Q: A phenylalanine flanked by charged and polar residues marks this site on a bacterial RNase H type-1 domain-containing protein.

The target is: MTQKLLLFTDGGSRGNPGPAGCGIFIADENMNPLKKGYRFLGETTNNIAEYTAIKIGIEKCIEMGATEIEARADSKLAIEQLSGNFKIKNENLRRIFLEIQDILADWDGKITYIHIPREQNKEADRLSNVAMDKGTEK

The starting minibinder is: ETLEERYARLFAKAKTKKDRKKVFKLLLREAYEFSKEEPGGTFDDFLEAIGKKFGGTAEEIKEKIKRYLGEEAYERLEQVRKVMYKPPKKQ

Predicted structure:
């Protein structure tokens, strides 16, 4: 009755603000790939893209039946804020933070947040760039 | 029905997991509104604000949260408030 998913996310923008994208990569606890996704966000900031990627990834993991999520991202600020260690001052990030808490309130599993080096987050990074590439071709 | 009566009814009915989640989500939204109105307010100030709105002292609200939603829910609300706290420049 347990399903632990490893969630890798990256959000980025070209300019700050600028064209922005999210990438998510979901694996099982042995690192077998399970799901990949990306989303173009239009014009926004890098930090909003980072938070949005985490929100989307959490939603997807829950949809997949996760009972435990290990969320991994290369934004130390976002990881520490979501872990409850750093304050959030930006109102737009506060709103997304509360959206995440609302999603988690309906979910019976547990989540942990892990900061990882960028070189360990290459697939999520690639997917966020795919999102930005596709969004700016239109 | 006043907001006080509605809140008292929700706490009294928070016996199922679904109802506890509903009350917890209501408190999350109150914490967000509190952070906009009182960015320098502490968690105790938040509990007092809830008590003024919905009846009871800060301590009574704390005990209701712990009794009906549990210690983990209380700690999560406390963490949410800490993350959203902004020290005031009241001068």
């Amino acid at each position: 009755m347990t399903q632990k998913l490893l969630l890798f996310t990256d959000g980025g923008s070209r300019g700050n603000p600028g064209p922005a994208g999210c990438g998510i990569f979901i694996a099982d606890e042995n690192m077998n790939p399970l799901k990949k996704g990306y989303r173009f966000l239009g014009e926004t900031t890098n930090n909003i893209a980072e938070y949005t990627a985490i929100k989307i990834g959490i939603e997807k993991c829950i949809e997949m039946g996760a009972t435990e999520i290990e969320a991994r991202a290369d934004s130390k600020l976002a990881i520490e804020q979501l872990s409850g260690n750093f304050k959030i001052k930006n109102e737009n990030l506060r709103r997304i933070f509360l959206e995440i808490q609302d999603i988690l309130a309906d979910w019976d599993g547990k989540i942990t947040y892990i900061h990882i080096p960028r070189e360990q987050n290459k697939e999520a990074d690639r997917l966020s760039n795919v999102a930005m590439d596709k969004g700016t071709e239109k | 029905e006043t907001l006080e009566e509605r809140y008292a009814r929700l706490f009294a009915k928070a016996k199922t997991k679904k109802d506890r989640k509903k009350v917890f989500k209501l408190l999350l939204r109150e914490a967000y509104e509190f952070s906009k109105e009182e960015p320098g307010g502490t968690f105790d100030d938040f509990l007092e604000a809830i008590g003024k709105k919905f009846g009871g002292t800060a301590e009574e609200i704390k005990e209701k949260i712990k009794r009906y939603l549990g210690e983990e829910a209380y700690e999560r609300l406390e963490q949410v408030r800490k993350v959203m706290y902004k020290p005031p420049k009241k001068q």

How do they meet?

A: Binder helix 5 covers that phenylalanine, target F97, while helix 2 sets basic side chains against target D102, D106 and D108. Every structure and outcome here is computed, and none has been confirmed by experiment.

Q: The first trial makes binder substitutions K17P, Y32H, V83I and K86Y. K17 pairs with target D108, Y32 meets E91 and L98, V83 contacts G84, I88 and F97, and K86 grazes R94. Is complex formation favoured or disfavoured?

A: Strongly disfavoured, in the prediction. No reliable pose emerges. Proline may disturb helix 2, but no substitution is isolated.

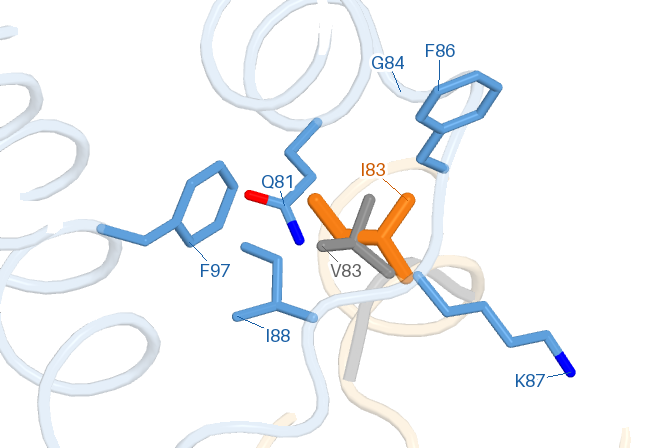
V83I near target G84, I88 and F97, with the old side chain gray, the new one orange and target residues blue. The close-ups each come from a single predicted structure, whose polar contacts are dashed; the discussion ignores those that don't recur across predictions.

Q: Binder R76 skims target Q101, L104 and A105. Might R76Q be expected to bind more poorly?

A: Yes, poorer binding is expected. The placement becomes uncertain, which such marginal contacts don't explain.

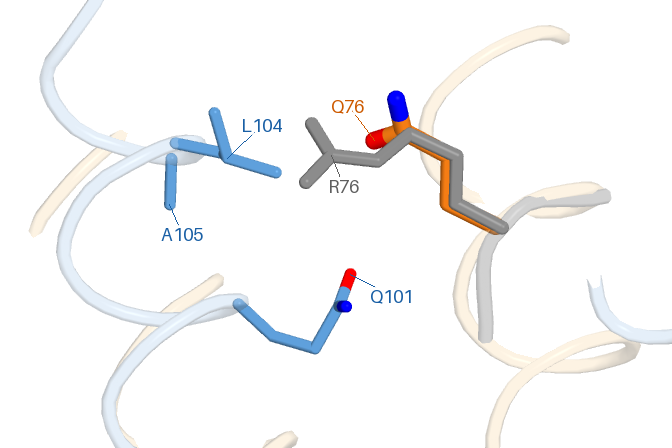
R76Q beside target Q101, L104 and A105.

Q: Binder Y32 hydrogen-bonds to target E91, which K36 only brushes. Is Y32W with K36I predicted to improve on the running best?

A: No, a step backward, without a dependable pose. Losing the hydroxyl and a positive charge may suit acidic E91 poorly.

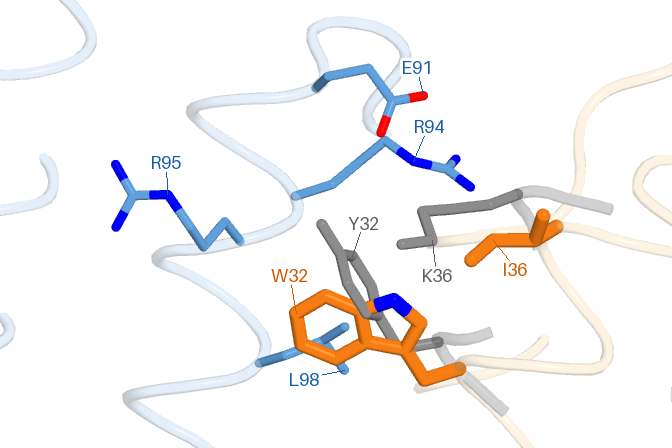
Y32W and K36I near target E91, R94 and L98.

Q: Binder R29 pairs with target D102, V83 rests against G84, I88 and F97, Y85 against K87, and K86 grazes R94. Do R29H, V83S, Y85K and K86L improve binding, or are they a liability?

A: They improve predicted binding and are carried forward. H29 contacts target L98 and hydrogen-bonds to D102, binder S83 bonds to target Q81's backbone, and L86 lies against R94. These gains may outweigh a fainter target K87 contact and binder K25's lost salt bridge to D102.

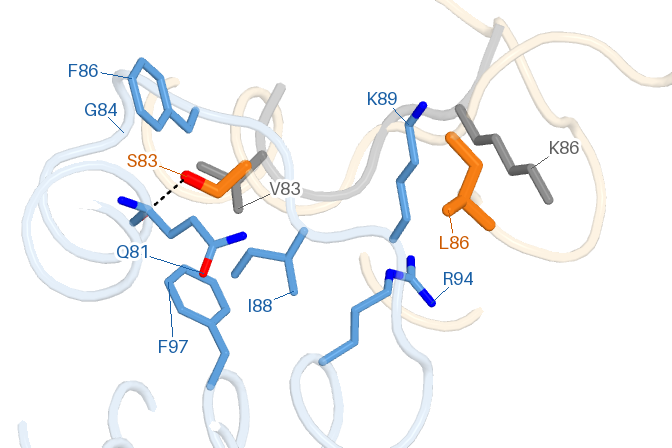
V83S and K86L among target Q81, I88, R94 and F97.

Q: H29E and V80T replace that histidine at target L98 and D102 and a valine against F97 and Q101. Is complex formation favoured?

A: It is predicted to be heavily disfavoured, with no settled pose. Glutamate may repel D102, and threonine brings polarity beside an aromatic ring.

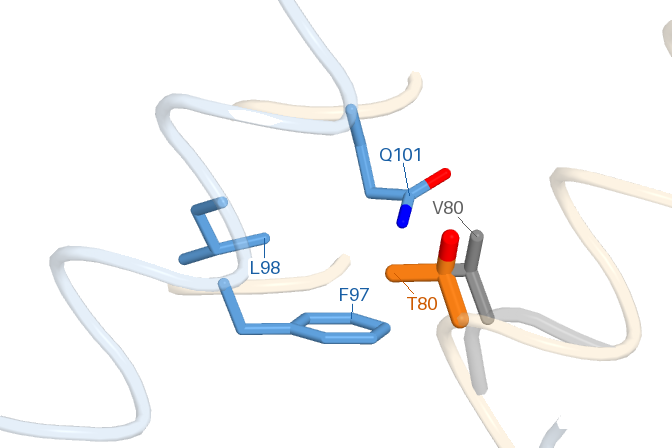
V80T beside target F97, L98 and Q101.

Q: Binder K36 skims target E91 and R94, and Q79 bonds to the backbone of target S83. Might K36P with Q79R bind more poorly?

A: Yes, far poorer binding is expected, and the binder cannot be reliably placed. Proline lacks the amide hydrogen a helix needs, making it a plausible cause.

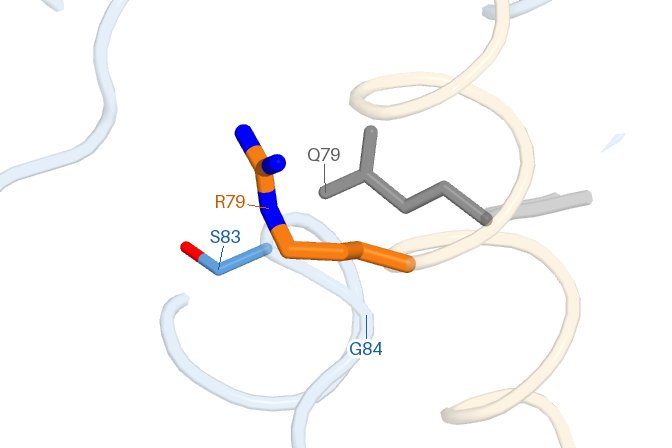
Q79R near target S83 and G84, laid onto the earlier design's pose.

Q: Binder Y32 bonds to target E91, M84 covers F97 and L98, K85 brushes K87, and L86 meets R94. Are Y32H, M84E, K85E and L86I a predicted improvement?

A: No, a large step backward. The pose is unresolved, though burying glutamate against F97 would probably be costly.

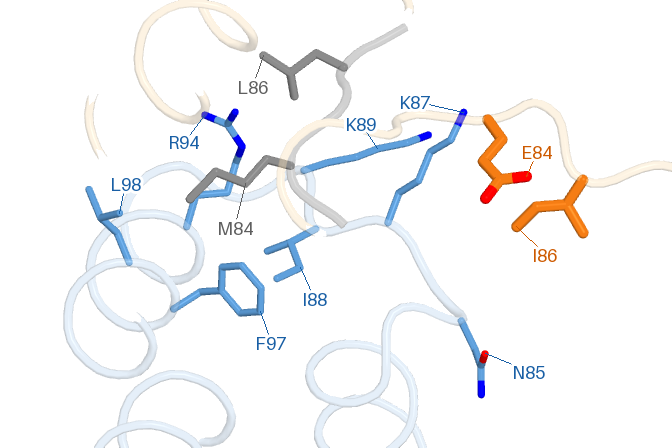
M84E and L86I near target R94, F97 and L98, laid onto the earlier pose.

Q: V80D alone changes the valine against target F97 and Q101. Does it help, or is it a liability?

A: It's a severe predicted liability, leaving no trustworthy pose. Aspartate would likely have to shed water with no positive partner to compensate.

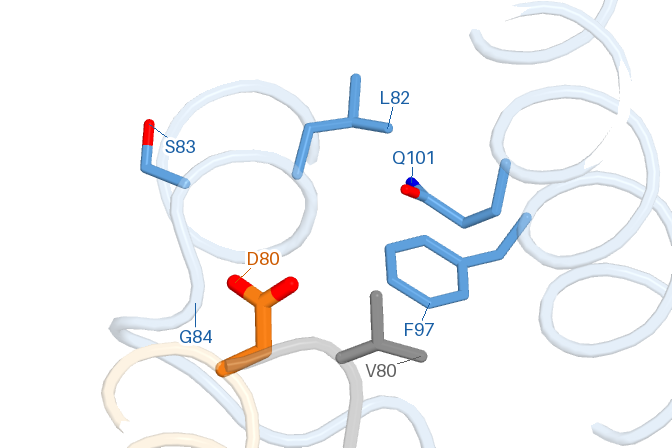
V80D near target F97 and Q101, laid onto the earlier pose.

Q: Binder S83 bonds to the backbones of target Q81 and I88 and touches F97. Does S83Q favour or disfavour the complex?

A: It sharply disfavours it, as modelled. Glutamine adds a bond to target F86's backbone, and contacts appear elsewhere, but binder Q79 loses its backbone partner, V80 leaves Q101, and H29 fits less closely against D102. The longer side chain may shift the whole interface.

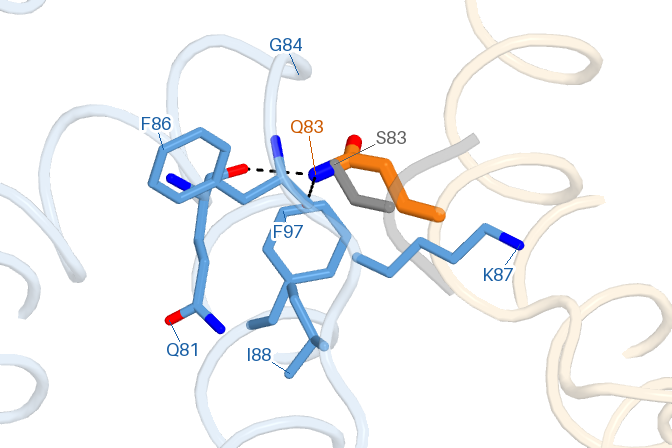
S83Q among target Q81, F86, I88 and F97.

Q: Binder K17 pairs with target D108, F24 touches A105, V80 meets F97 and Q101, and L86 meets R94. Might K17R, F24L, V80T and L86I weaken binding?

A: Yes, much weaker binding is expected, with no clear placement. V80T and L86I both recur from earlier setbacks, which casts suspicion on them without proving anything.

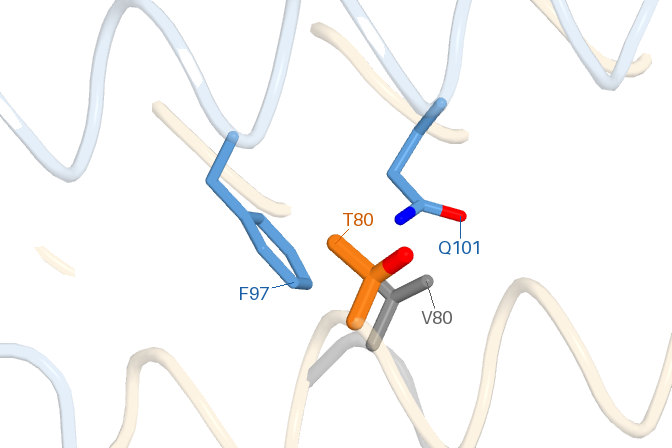
V80T beside target F97 and Q101.

Q: Binder Q79 bonds to target S83's backbone, and L86 leans on R94. Is Q79L with L86F predicted to beat the running best?

A: No, it falls far behind. L79 touches target S83 and G84 without the hydrogen bond, the new phenylalanine hardly reaches R94, and binder M84 loses its backbone bond to R94. A new bond from binder R76 to target L104 apparently cannot compensate.

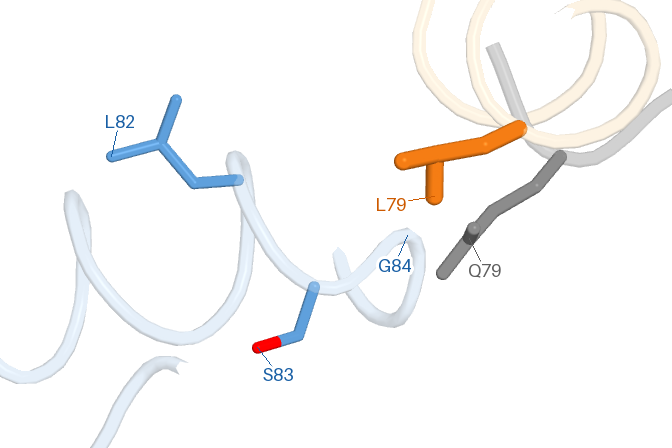
Q79L beside target L82, S83 and G84.

Q: Binder K21 engages target D106 and D108, F24 touches A105, R76 skims G109, and S83 sits against I88 and F97. Do K21F, F24L, R76Q and S83E improve binding, or are they a liability?

A: They are a major predicted liability, and the placement is unreliable. Removing a salt bridge while crowding a charge against F97 could explain it, though the effects cannot be separated.

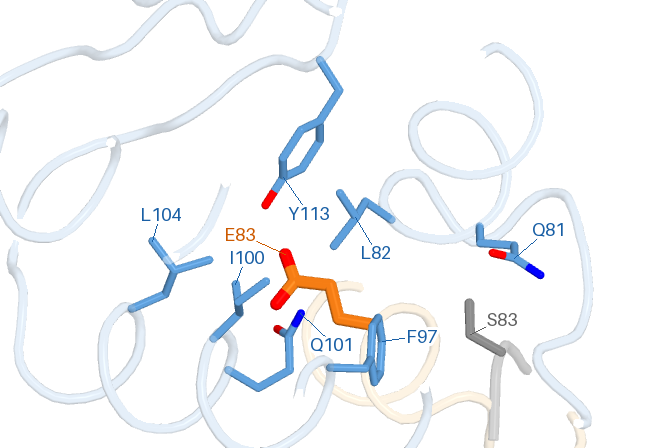
S83E near target Q81, F97 and Q101, laid onto the earlier pose.

Q: Binder K85 grazes target K87, and binder L86 rests on R94. Is complex formation favoured or disfavoured by K85Y with L86E?

A: Strongly disfavoured in the prediction, with an uncertain pose. The starting design accommodates Y85, so glutamate seems the likelier cause, despite the nearby arginine.

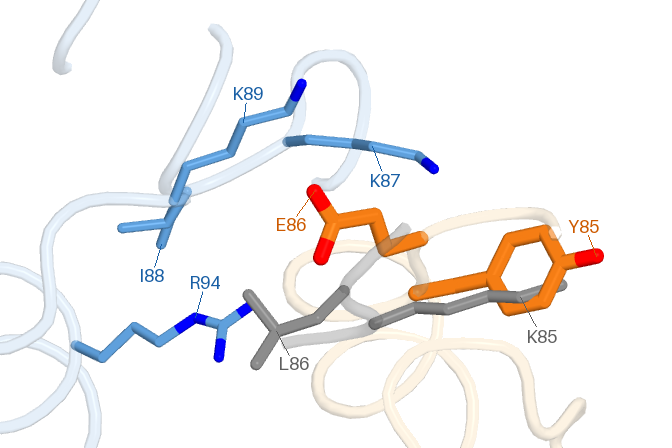
L86E and K85Y near target K87, K89 and R94.

Q: Binder K21 bonds to target D106's backbone and forms a salt bridge with D108. Might K21Y be expected to bind more poorly?

A: Yes, far poorer binding is expected, and no convincing pose appears. A neutral ring probably cannot replace a flexible, positively charged side chain at this acidic patch.

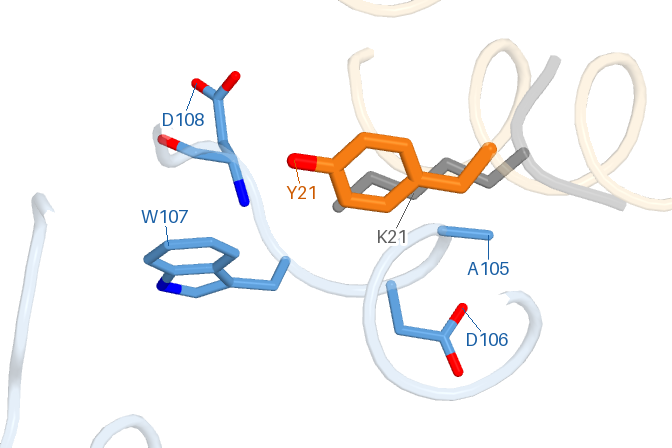
K21Y beside target A105, D106, W107 and D108.

Q: S83V restores the binder's original valine in place of the serine bonded to target Q81's backbone. Is it predicted to improve on the running best?

A: No, it is roughly equal, so serine stays. Valine trades that bond for contact with target G84 and keeps the backbone bond to I88, while binder L86 moves from R94 to K89. Either compact side chain seems to fit, suggesting that V83S alone does not account for the earlier gain.

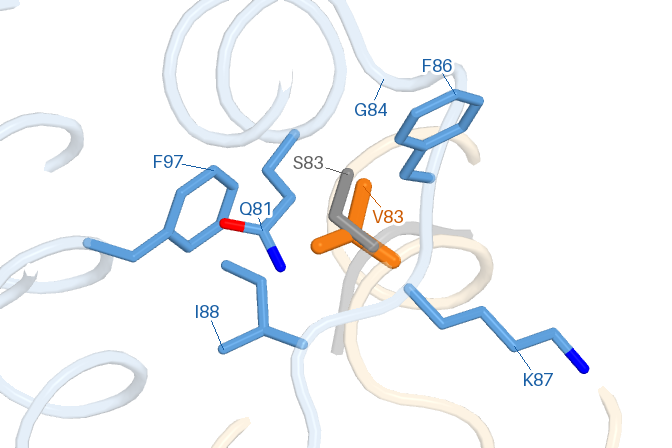
S83V among target Q81, G84, I88 and F97.

Q: Binder Q79 bonds to target S83's backbone, while M84 covers F97 and L98 and bonds to R94 through its own backbone. Does Q79R with M84L improve binding, or is it a liability?

A: It improves predicted binding, and both substitutions are carried forward. R79 only brushes target S83 and G84, so the glutamine's bond looks dispensable. L84 keeps the backbone bond and settles against R94 and F97. Leucine may fit there better, but neither substitution is tried alone. The result also points toward proline as the trouble in the K36P and Q79R trial.

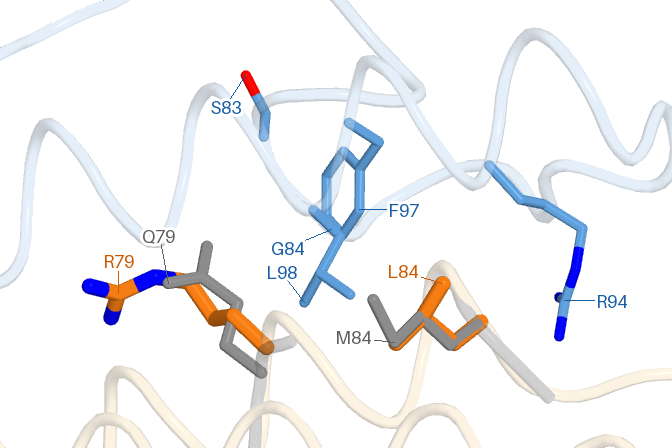
M84L and Q79R near target S83, G84, R94 and F97.

Q: Binder R81, on helix 5, has no lasting contact with the target. Is complex formation favoured or disfavoured by R81Y?

A: Favoured, as modelled, and it joins the running best. Y81 makes no consistent contact either. Elsewhere, binder K36 gains a salt bridge to target E91 and binder S83 bonds to target F86's backbone, while L84 eases away from R94. Tyrosine may adjust how the helices sit, but no contact of its own explains the gain.

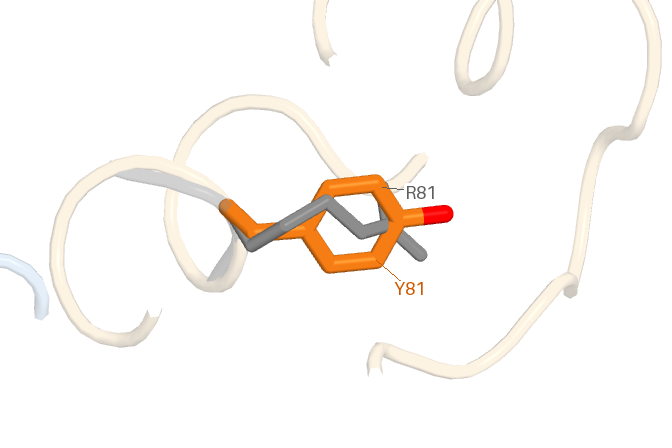
R81Y, with no target residue close enough to be drawn.

Q: Binder K25 pairs with target D106, L28 touches Q101, E72 has no regular partner, and V80 meets F97 and Q101. Might K25L, L28M, E72Q and V80T make binding poorer?

A: Yes, much poorer binding is expected, with the pose in doubt. Leucine cannot keep the salt bridge, and threonine again puts a hydroxyl by F97. Either could contribute.

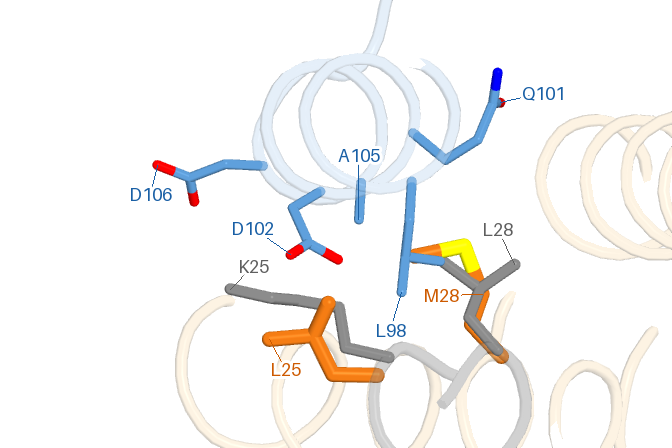
K25L and L28M near target Q101, D102, A105 and D106.

Q: Which design is best overall?

A: The one carrying R29H, Q79R, R81Y, V83S, M84L, Y85K and K86L. It is predicted to bind far better than the start, with a confidently modelled interface.

Its sequence is: ETLEERYARLFAKAKTKKDRKKVFKLLLHEAYEFSKEEPGGTFDDFLEAIGKKFGGTAEEIKEKIKRYLGEEAYERLERVYKSLKLPPKKQ

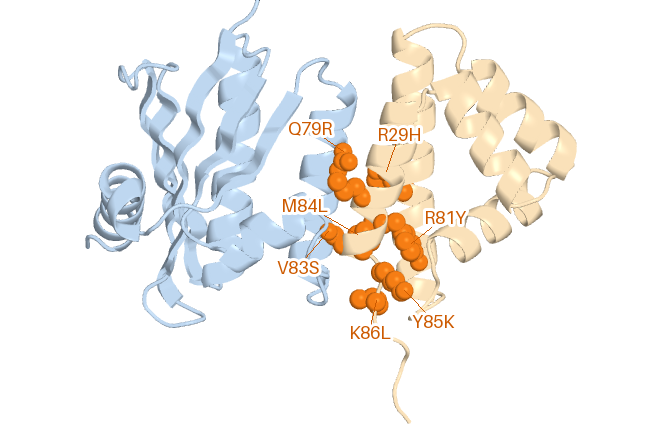
The final complex, with the target pale blue, the binder pale orange and side chains that differ from the start as orange spheres.

Q: What does this target want from a binder?

A: The predictions favour nonpolar cover for target F97, supplied by binder V80 and L84. Binder position 83 suits a compact serine or valine, with its backbone bonded to target I88, and leucine at 86 lies against target R94. Along helix 2, they favour K21 and K25 at the acidic patch of target D106 and D108, H29 at D102, and Y32 and K36 at E91. Tyrosine at binder position 81 appears to help indirectly.

The clearest things to avoid are aspartate at binder position 80, the longer glutamine at 83, tyrosine in place of K21, and glutamine in place of R76. The predictions also lean against prolines in helix 2, threonine at 80, and glutamate at 29, 83, 84 or 86, though those appear only alongside other substitutions.